# Fitting a minibinder to a Burkholderiales response regulator

The surface covered in this response regulator from Burkholderiales is formed by two helices and their adjoining loops. It mixes nonpolar side chains with asparagines, glutamines and an aspartate, and an 81-residue, three-helix minibinder lies across it. All structures and binding effects described here come from computation, not measurement.

Target sequence: MAEAVAAPAAGGPRGLLLYIEDNPVNAILVQQLLAGWPDVEVVVAPTGGEGLVQARQLRPDLVLLDMNLPDMGGVDVLRKLRSEDATRGLRVIALSAATLQDDIDAAKAAGADAYWTKPIDFVQVLQGVEAALSGRIPGAQTQGQATPSVLMKAV

Starting binder: SEEDDKENVRLVAEVAAALIKKFEGHDDEFLRLAARQAKRTAEETPDSPQKALYLGMYSAISQLLQKRLDELKREGIPVPQ

The two are predicted to dock like this:
Amino acid sequence: MAEAVAAPAAGGPRGLLLYIEDNPVNAILVQQLLAGWPDVEVVVAPTGGEGLVQARQLRPDLVLLDMNLPDMGGVDVLRKLRSEDATRGLRVIALSAATLQDDIDAAKAAGADAYWTKPIDFVQVLQGVEAALSGRIPGAQTQGQATPSVLMKAV
Amino acid sequence: SEEDDKENVRLVAEVAAALIKKFEGHDDEFLRLAARQAKRTAEETPDSPQKALYLGMYSAISQLLQKRLDELKREGIPVPQ
């Protein structure tokens, strides 16, 4: 049963974040950076394959996807997420050291809602995760649909 | 800016303190992997507070591993080469 999306309570953001990242140092860094928000849960998947499994099972409110993974390309993870009903609507932020426009364009074409370049600024992570989990940033709906009105979420 | 730099330094210190405690809960195999990744990540990171954090993590994990090695030697437990 899908849960209704709720606005965060006063006192900080809340929600489930899936971080697909094979570097354990980066995984622990992000976990600790977000630990100041007790209502935010972070689940780490160390591979793209595990990330896909966890995305289906958990249906997280936000996916942070490192584009450099040991078992598959980040673009392939994005395509698989967008191809399945259970995960098509997930909000996905791509993380990459690659700064070339072609790489950015490829990630967005595959379905990333945003693209952050490494090294990740801690303030950017805090602000971006807070916004994504609070529902205040109108995300592109699935597959990049844009509307003139702000469509925050279906009621 | 000077305010942004101060905030990043403060965040680094808070994260670093928490990371040291968290690393103490992991076994040596994980710590060796984490140290290797911290050093490699630092080498790939441009000069920044983030680079300094990765170097600090490498140092802290290395010190923890050395402390555990010293404890095994003091207790007479065979240590890996």

Mutations are always in the binder. Each mutant is made from, and compared with, the best design so far.

## The central helical face

Problem: Binder Leu19 rests on target Ile28 and Gln32, Phe30 on target Pro24 and Ile28, Leu53 on target Leu29 and Phe122, and Met57 on target Val25. What follows from p.Leu19Phe, p.Phe30Ile, p.Leu53Lys and p.Met57Gln?

Solution: Computed binding goes down sharply, and no reliable complex emerges. Charged and polar groups probably suit this greasy patch poorly, though the two shape changes may also matter.

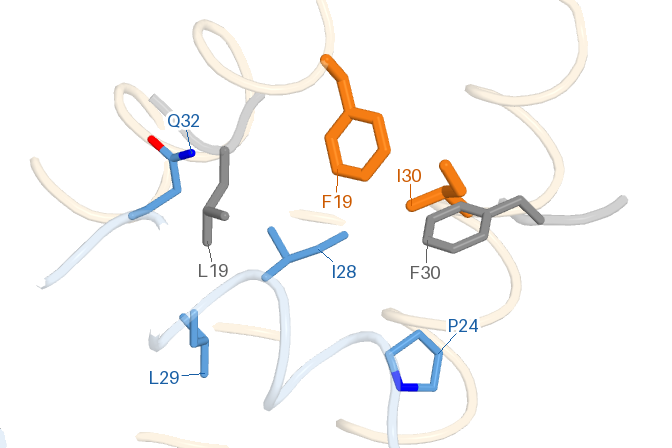
Binder p.Phe30Ile and p.Leu19Phe near target Pro24, Ile28, Leu29 and Gln32, with old side chains gray, new ones orange and target residues blue. The close-ups each come from a single predicted structure, whose polar contacts are dashed; only those that persist from model to model count as bonds in the text.

Problem: What about p.Phe23Leu, p.Phe30Tyr, p.Pro46Glu and p.Tyr54Trp? Binder Phe23 grazes target Ile28, Phe30 covers target Pro24 and Ile28, and Pro46 meets target Pro119. Binder Tyr54 lies against target Val25 and Leu29 and hydrogen-bonds to target Asn26.

Solution: The mutant is predicted to bind much worse and cannot be placed with confidence. Tryptophan is bulkier than tyrosine and lacks its hydroxyl, one possible cause among several.

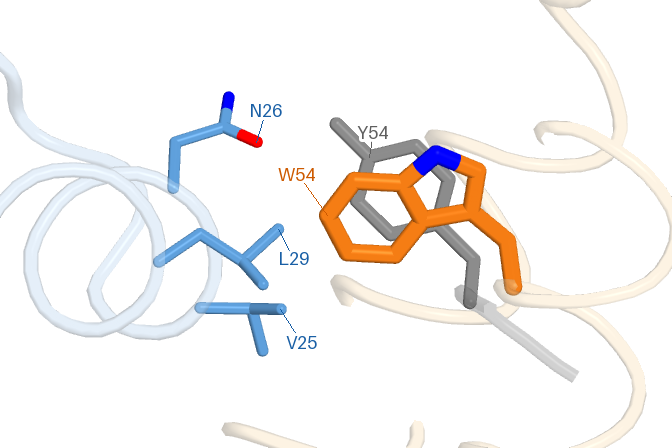
Binder p.Tyr54Trp with target Val25, Asn26 and Leu29.

Problem: Binder Leu11 touches target Phe122, Val123 and Leu126, while binder Leu53, Tyr54 and Met57 together cover target Val25 and Leu29. How do p.Leu11Tyr, p.Leu53Tyr, p.Tyr54Ser and p.Met57Ala fare?

Solution: Predicted binding is greatly reduced, with no trustworthy pose. The added rings may crowd target Phe122, while serine and alanine may leave a hollow over target Val25.

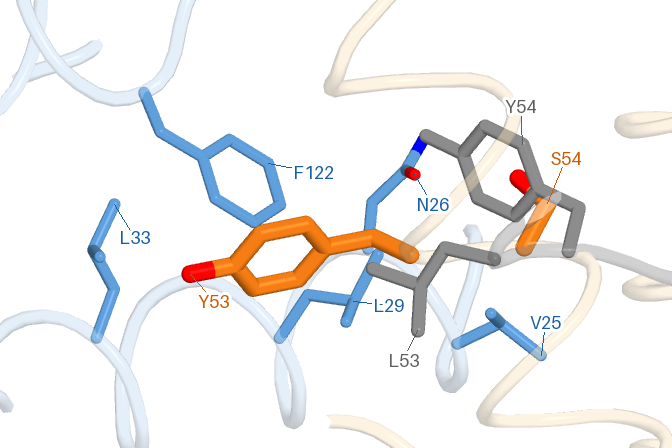
Binder p.Leu53Tyr and p.Tyr54Ser with target Val25, Asn26, Leu29, Leu33 and Phe122.

## The loops and neighboring contacts

Problem: Binder Leu33 sits on target Pro24, and binder Gln50 lies against target Pro119 and hydrogen-bonds to the backbone of target Ile120. What do p.Leu33Met and p.Gln50Asp do?

Solution: By the model, this mutant is far less likely to bind, and its position is uncertain. Aspartate is shorter than glutamine and cannot ordinarily donate a hydrogen bond, so the backbone link may fail.

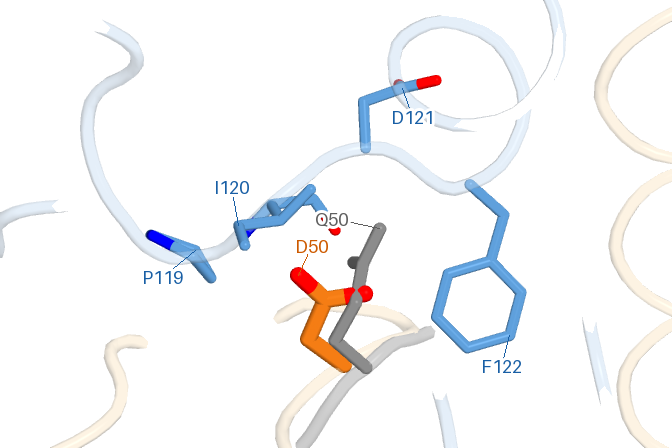
Binder p.Gln50Asp with target Pro119, Ile120, Asp121 and Phe122.

Problem: What happens with p.Leu19Ile and p.Leu53Met, where the first leucine contacts target Ile28 and Gln32 and the second target Leu29 and Phe122?

Solution: Predicted binding is much weaker, and the binder shifts. Binder Met53 keeps its partners, but Ile19 holds only target Ile28. Binder Leu11, Val15 and Ala18 lose target Leu126, Leu33 and Gln32, respectively, despite new contacts elsewhere. Both replacements are nonpolar, so shape seems to matter as well as greasiness.

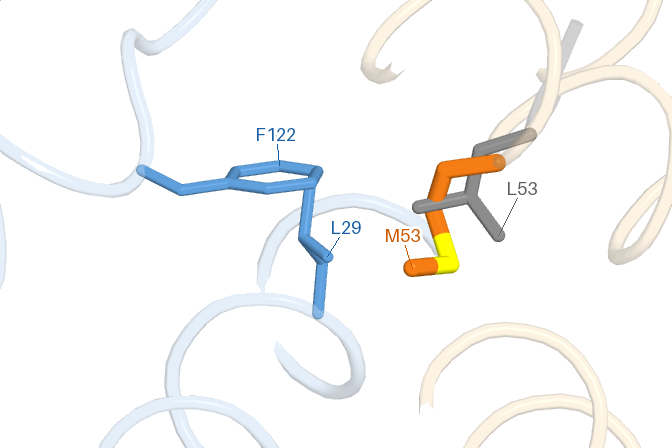
Binder p.Leu53Met with target Leu29 and Phe122.

Problem: Binder Ala18 touches target Gln32, Phe23 brushes target Ile28, and Thr41 and Gln50 hydrogen-bond to target Asn23 and the Ile120 backbone, respectively. What comes of p.Ala18Arg, p.Phe23Tyr, p.Thr41Arg and p.Gln50Asp?

Solution: Computed binding falls steeply, leaving no dependable pose. Both hydrogen bonds are at risk, and long arginines may not fit where small residues sat.

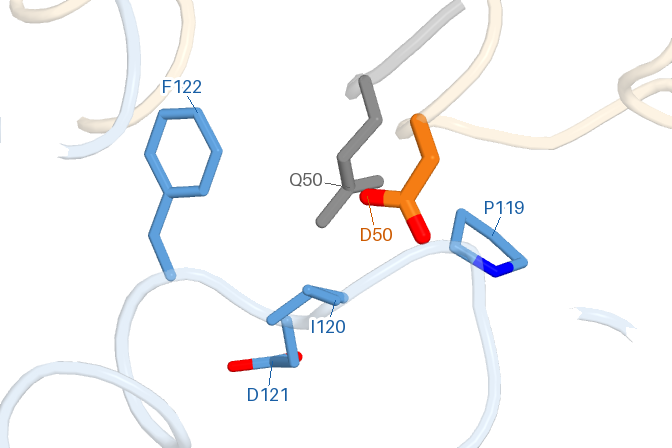
Binder p.Gln50Asp beside target residues Pro119 to Phe122.

Problem: How does the binder respond to p.Phe23Leu, at its light contact with target Ile28, plus p.Gln50Glu, at its hydrogen bond to the target Ile120 backbone?

Solution: It is predicted to bind worse. Binder Leu23 still grazes target Ile28, but Glu50 only skims the target loop, without the hydrogen bond, and binder Ala38 leaves target Val25. Glutamate has glutamine's length, so the missing amide donor, or a negative charge near target Asp121, is a plausible cause.

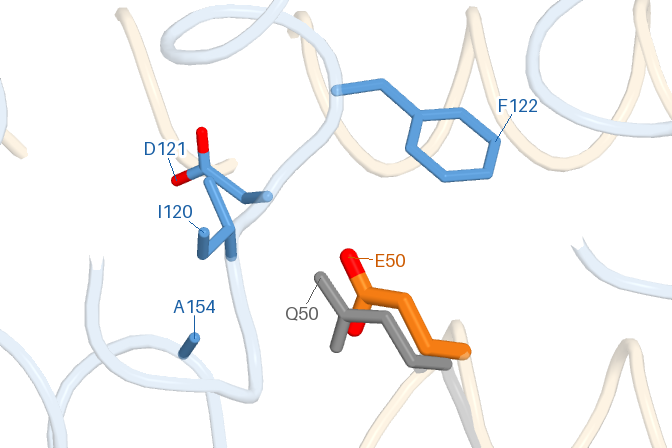
Binder p.Gln50Glu with target Ile120, Asp121, Phe122 and Ala154.

## Along the binder's first helix

Problem: Binder Val12 leans on target Phe122, while binder Lys21 has no lasting partner on the target. What is the effect of p.Val12Ile and p.Lys21Glu?

Solution: Predicted binding is improved, and both mutations are carried forward. Binder Ile12 stays on target Phe122, Glu21 makes no stable contact, and binder Asn8 now rests against target Asp121. Isoleucine's extra carbon may fill the space beside the ring, although neither mutation is tested alone.

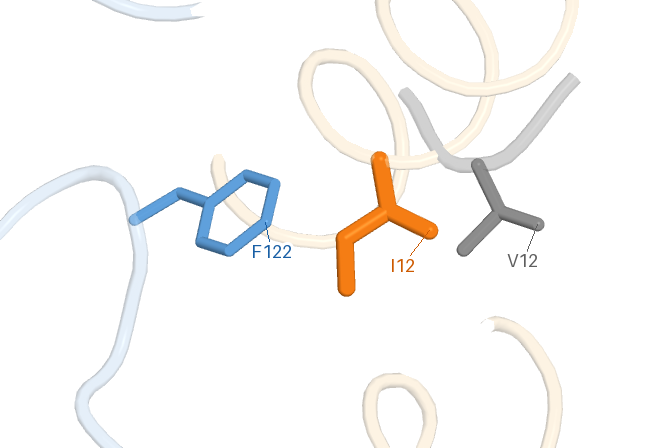
Binder p.Val12Ile with target Phe122.

Problem: Binder Asn8 hydrogen-bonds to target Asp121 and the Phe122 backbone, and binder Gln37 lies against target Asn23 and Pro24. What do p.Asn8Asp and p.Gln37Ile bring?

Solution: Computed binding drops a long way, and no convincing complex forms. The new aspartate may be repelled by target Asp121, and branched isoleucine may fit poorly where a flexible polar chain lay.

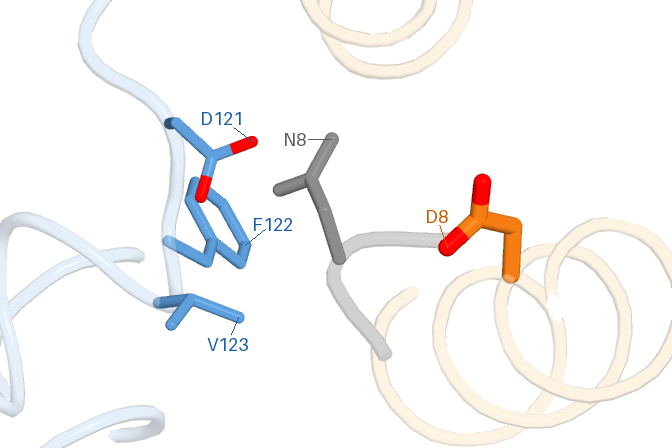
Binder p.Asn8Asp with target Asp121, Phe122 and Val123.

Problem: What if p.Leu11Phe and p.Ala18Val enlarge the leucine nestled among target Leu33, Phe122, Val123 and Leu126 and the alanine against target Gln32?

Solution: The model rates the mutant much less likely to bind and finds no secure placement. Either site may lack room for extra bulk.

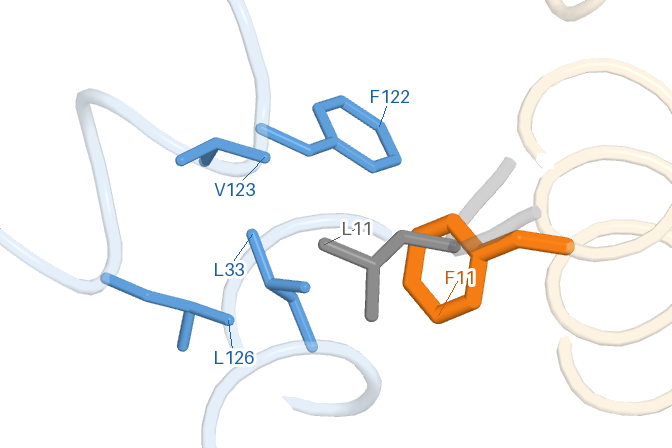
Binder p.Leu11Phe with target Leu33, Phe122, Val123 and Leu126.

Problem: Binder Asp4 contacts target Val123, and binder Leu53 meets target Leu29 and Phe122. How do p.Asp4Phe and p.Leu53Phe perform?

Solution: Predicted binding is far weaker, with the pose unresolved. Position 53 may be shaped for leucine, since every mutant replacing it so far loses ground, but each also carries other mutations.

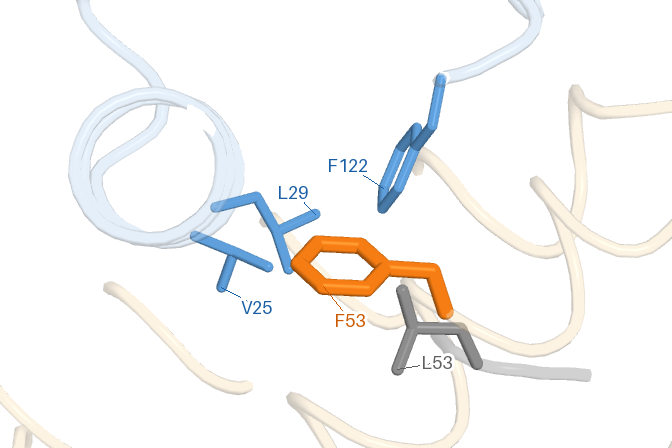
Binder p.Leu53Phe with target Val25, Leu29 and Phe122.

Problem: Binder Glu7 touches target Val123, Lys22 target Gln32, and Gln37 target Asn23 and Pro24, while binder Lys73 makes no steady contact. What results from p.Glu7Arg, p.Lys22Arg, p.Gln37Glu and p.Lys73Glu?

Solution: Computed binding goes up, and this mutant becomes the best design so far. Binder Arg22 lies against target Gln31 and hydrogen-bonds to it. Binder Arg7 keeps target Val123, Glu37 keeps only target Pro24, Glu73 stays clear, and Asn8 stops packing against target Asp121. Arginine's reach and hydrogen-bond donors may help, but the gain belongs to the whole set.

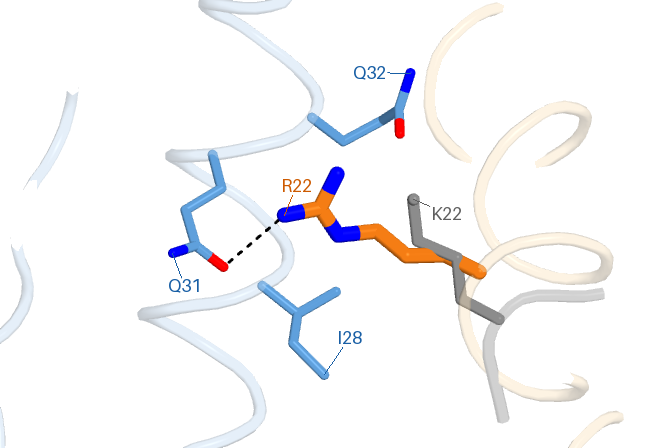
Binder p.Lys22Arg with target Ile28, Gln31 and Gln32.

## The rim and the contacts it borders

Problem: Binder Phe23 just reaches target Ile28, and binder Tyr58 has no consistent target contact. What happens with p.Phe23Tyr and p.Tyr58Gln?

Solution: The mutant is predicted to bind far worse. Binder Tyr23 settles on target Ile28 and Gln58 remains unengaged, while binder Ala18 and Arg22 lose their packing on target Gln32 and Gln31. The first helix may be sitting less well.

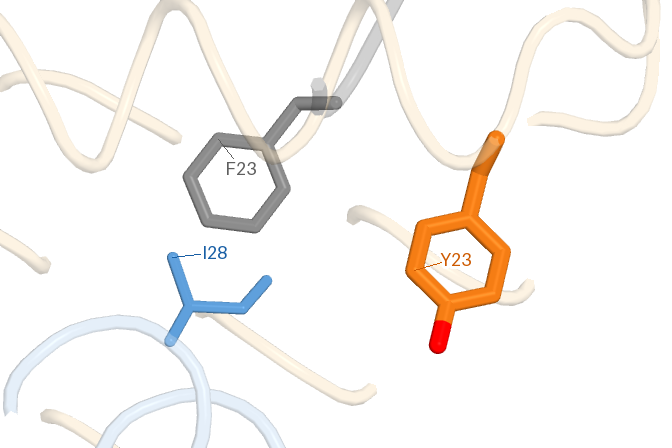
Binder p.Phe23Tyr with target Ile28.

Problem: What do p.Leu11Glu and p.Leu19Ala do, given that binder Leu11 covers target Phe122, Val123 and Leu126, and Leu19 covers target Ile28 and Gln32?

Solution: Predicted binding is heavily reduced. Binder Glu11 has no steady contact, and Ala19 barely reaches the target. Binder Arg7 loses target Val123, and binder Asn8 and Arg22 lose their hydrogen bonds, though binder Phe23 and Glu37 gain contacts. Both leucines probably anchor this helix, a job ill suited to a charge or a lone methyl group.

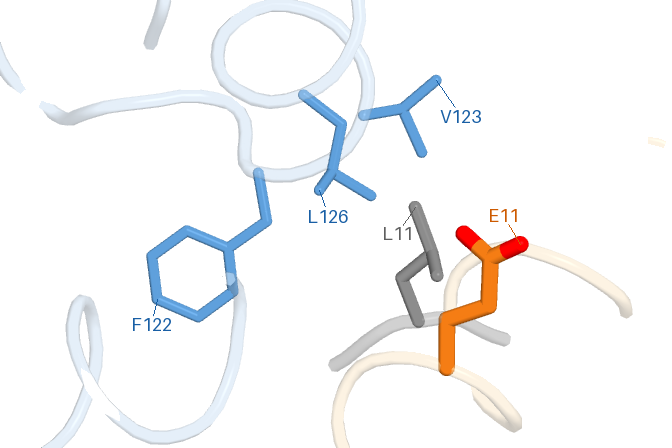
Binder p.Leu11Glu with target Phe122, Val123 and Leu126.

Problem: Binder Asn8 hydrogen-bonds to the target Phe122 backbone, Leu33 rests on target Pro24, Ala34 skims target Val25, and Tyr54 engages target Val25, Asn26 and Leu29. What follows from p.Asn8Phe, p.Leu33Lys, p.Ala34Lys and p.Tyr54Arg?

Solution: Computed binding goes down greatly, and no credible pose remains. Phenylalanine's side chain cannot replace the hydrogen bond, and positive charges facing nonpolar residues are probably costly.

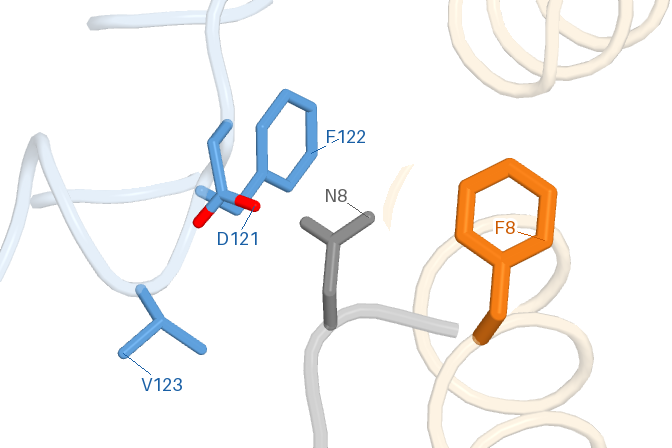
Binder p.Asn8Phe with target Asp121, Phe122 and Val123.

Problem: Binder Glu14 has no regular target partner, and binder Phe23 lightly touches target Ile28. How do p.Glu14Ala and p.Phe23Tyr fare together?

Solution: Predicted binding is much weaker. Binder Ala14 meets target Gln32, while Tyr23 makes no lasting contact. Binder Leu11 and Val15 pick up target Leu29, but Arg7 and Leu11 lose target Val123, and Asn8 loses its backbone hydrogen bond. The first helix appears to have slipped.

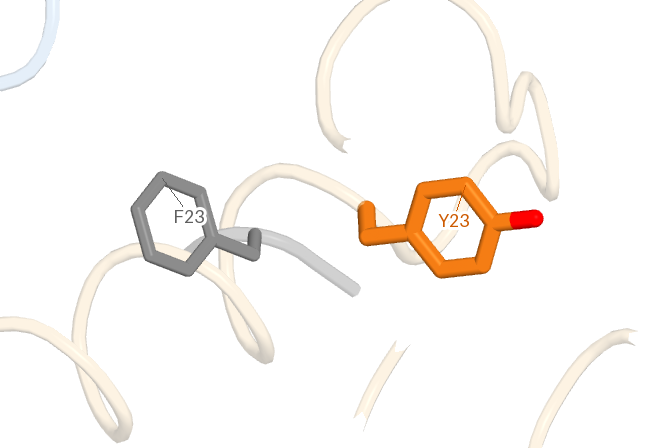
Close-up of binder p.Phe23Tyr.

Problem: Neither binder Glu14 nor Tyr58 steadily touches the target. What does pairing p.Glu14Ala with p.Tyr58Gln do?

Solution: Predicted binding is essentially unchanged, and the best design so far stands. Neither new residue engages the target. Their apparent harmlessness points to p.Phe23Tyr as the cause of the large losses when it accompanies either one, although the contacts do not explain why a hydroxyl costs so much.

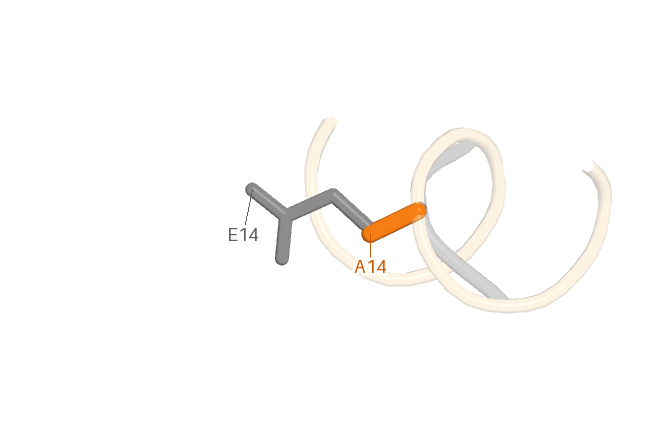
Close-up of binder p.Glu14Ala.

Problem: Binder Thr41 hydrogen-bonds to target Asn23, while binder Tyr58 has no steady contact. What comes of p.Thr41Ile with p.Tyr58Gln?

Solution: This mutant is far less likely to bind, by the model. Binder Ile41 lies on target Val25 without the hydrogen bond, and Gln58 stays uninvolved. Binder Ala38 loses target Val25, and Arg22 switches its hydrogen bond from target Gln31 to Gln32. Since p.Tyr58Gln seems tolerated, replacing threonine's hydroxyl with a larger nonpolar group is the likely cause.

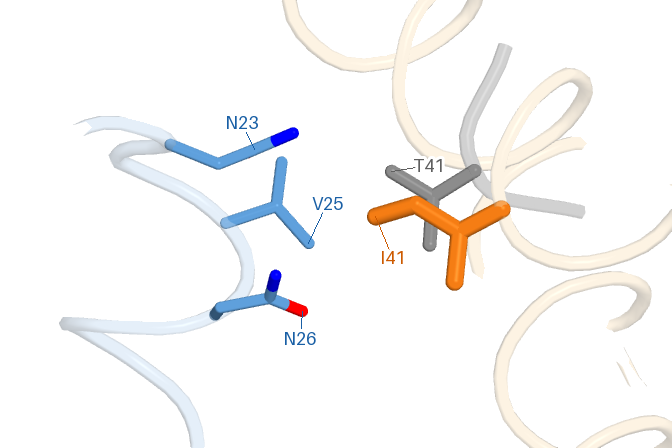
Binder p.Thr41Ile with target Asn23, Val25 and Asn26.

## What the target wants from a binder

The best design overall carries p.Glu7Arg, p.Val12Ile, p.Lys21Glu, p.Lys22Arg, p.Gln37Glu and p.Lys73Glu. It is predicted to bind far better than the starting binder, and its interface is modelled with confidence.

Final binder: SEEDDKRNVRLIAEVAAALIERFEGHDDEFLRLAAREAKRTAEETPDSPQKALYLGMYSAISQLLQKRLDELEREGIPVPQ

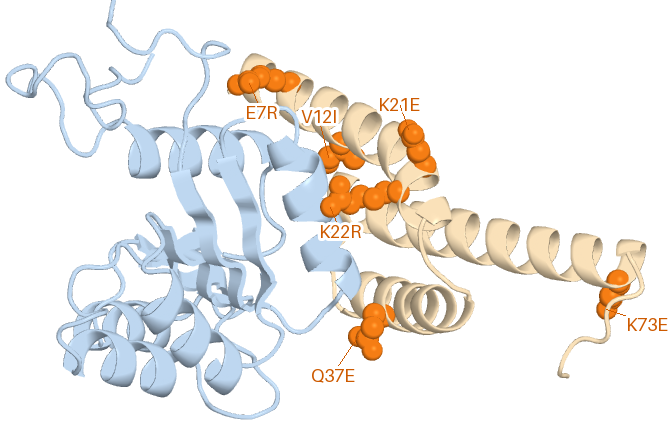
The final complex, with the target pale blue, the binder pale orange and side chains that differ from the start as orange spheres.

The predictions favor a closely fitted nonpolar center. Binder Leu11, Ile12, Val15 and Leu53 surround target Phe122, while binder Ala18 and Leu19 lie against target Gln32. Binder Leu19, Phe30, Leu33, Ala38, Tyr54 and Met57 cover target Pro24, Val25, Ile28 and Leu29.

Around that center, they favor polar side chains able to make specific hydrogen bonds: binder Asn8 and Gln50 to the target backbone at Phe122 and Ile120, and binder Arg22, Thr41 and Tyr54 to target Gln31, Asn23 and Asn26, respectively. Binder positions 14 and 58 appear to allow some freedom.

The predictions argue against charges in the nonpolar center, larger rings or reshaped side chains in place of its leucines, acids at binder positions 8 and 50, tyrosine at 23 and isoleucine at 41. The last two warnings are the best supported, while the others rest on mutants whose separate mutations cannot be disentangled.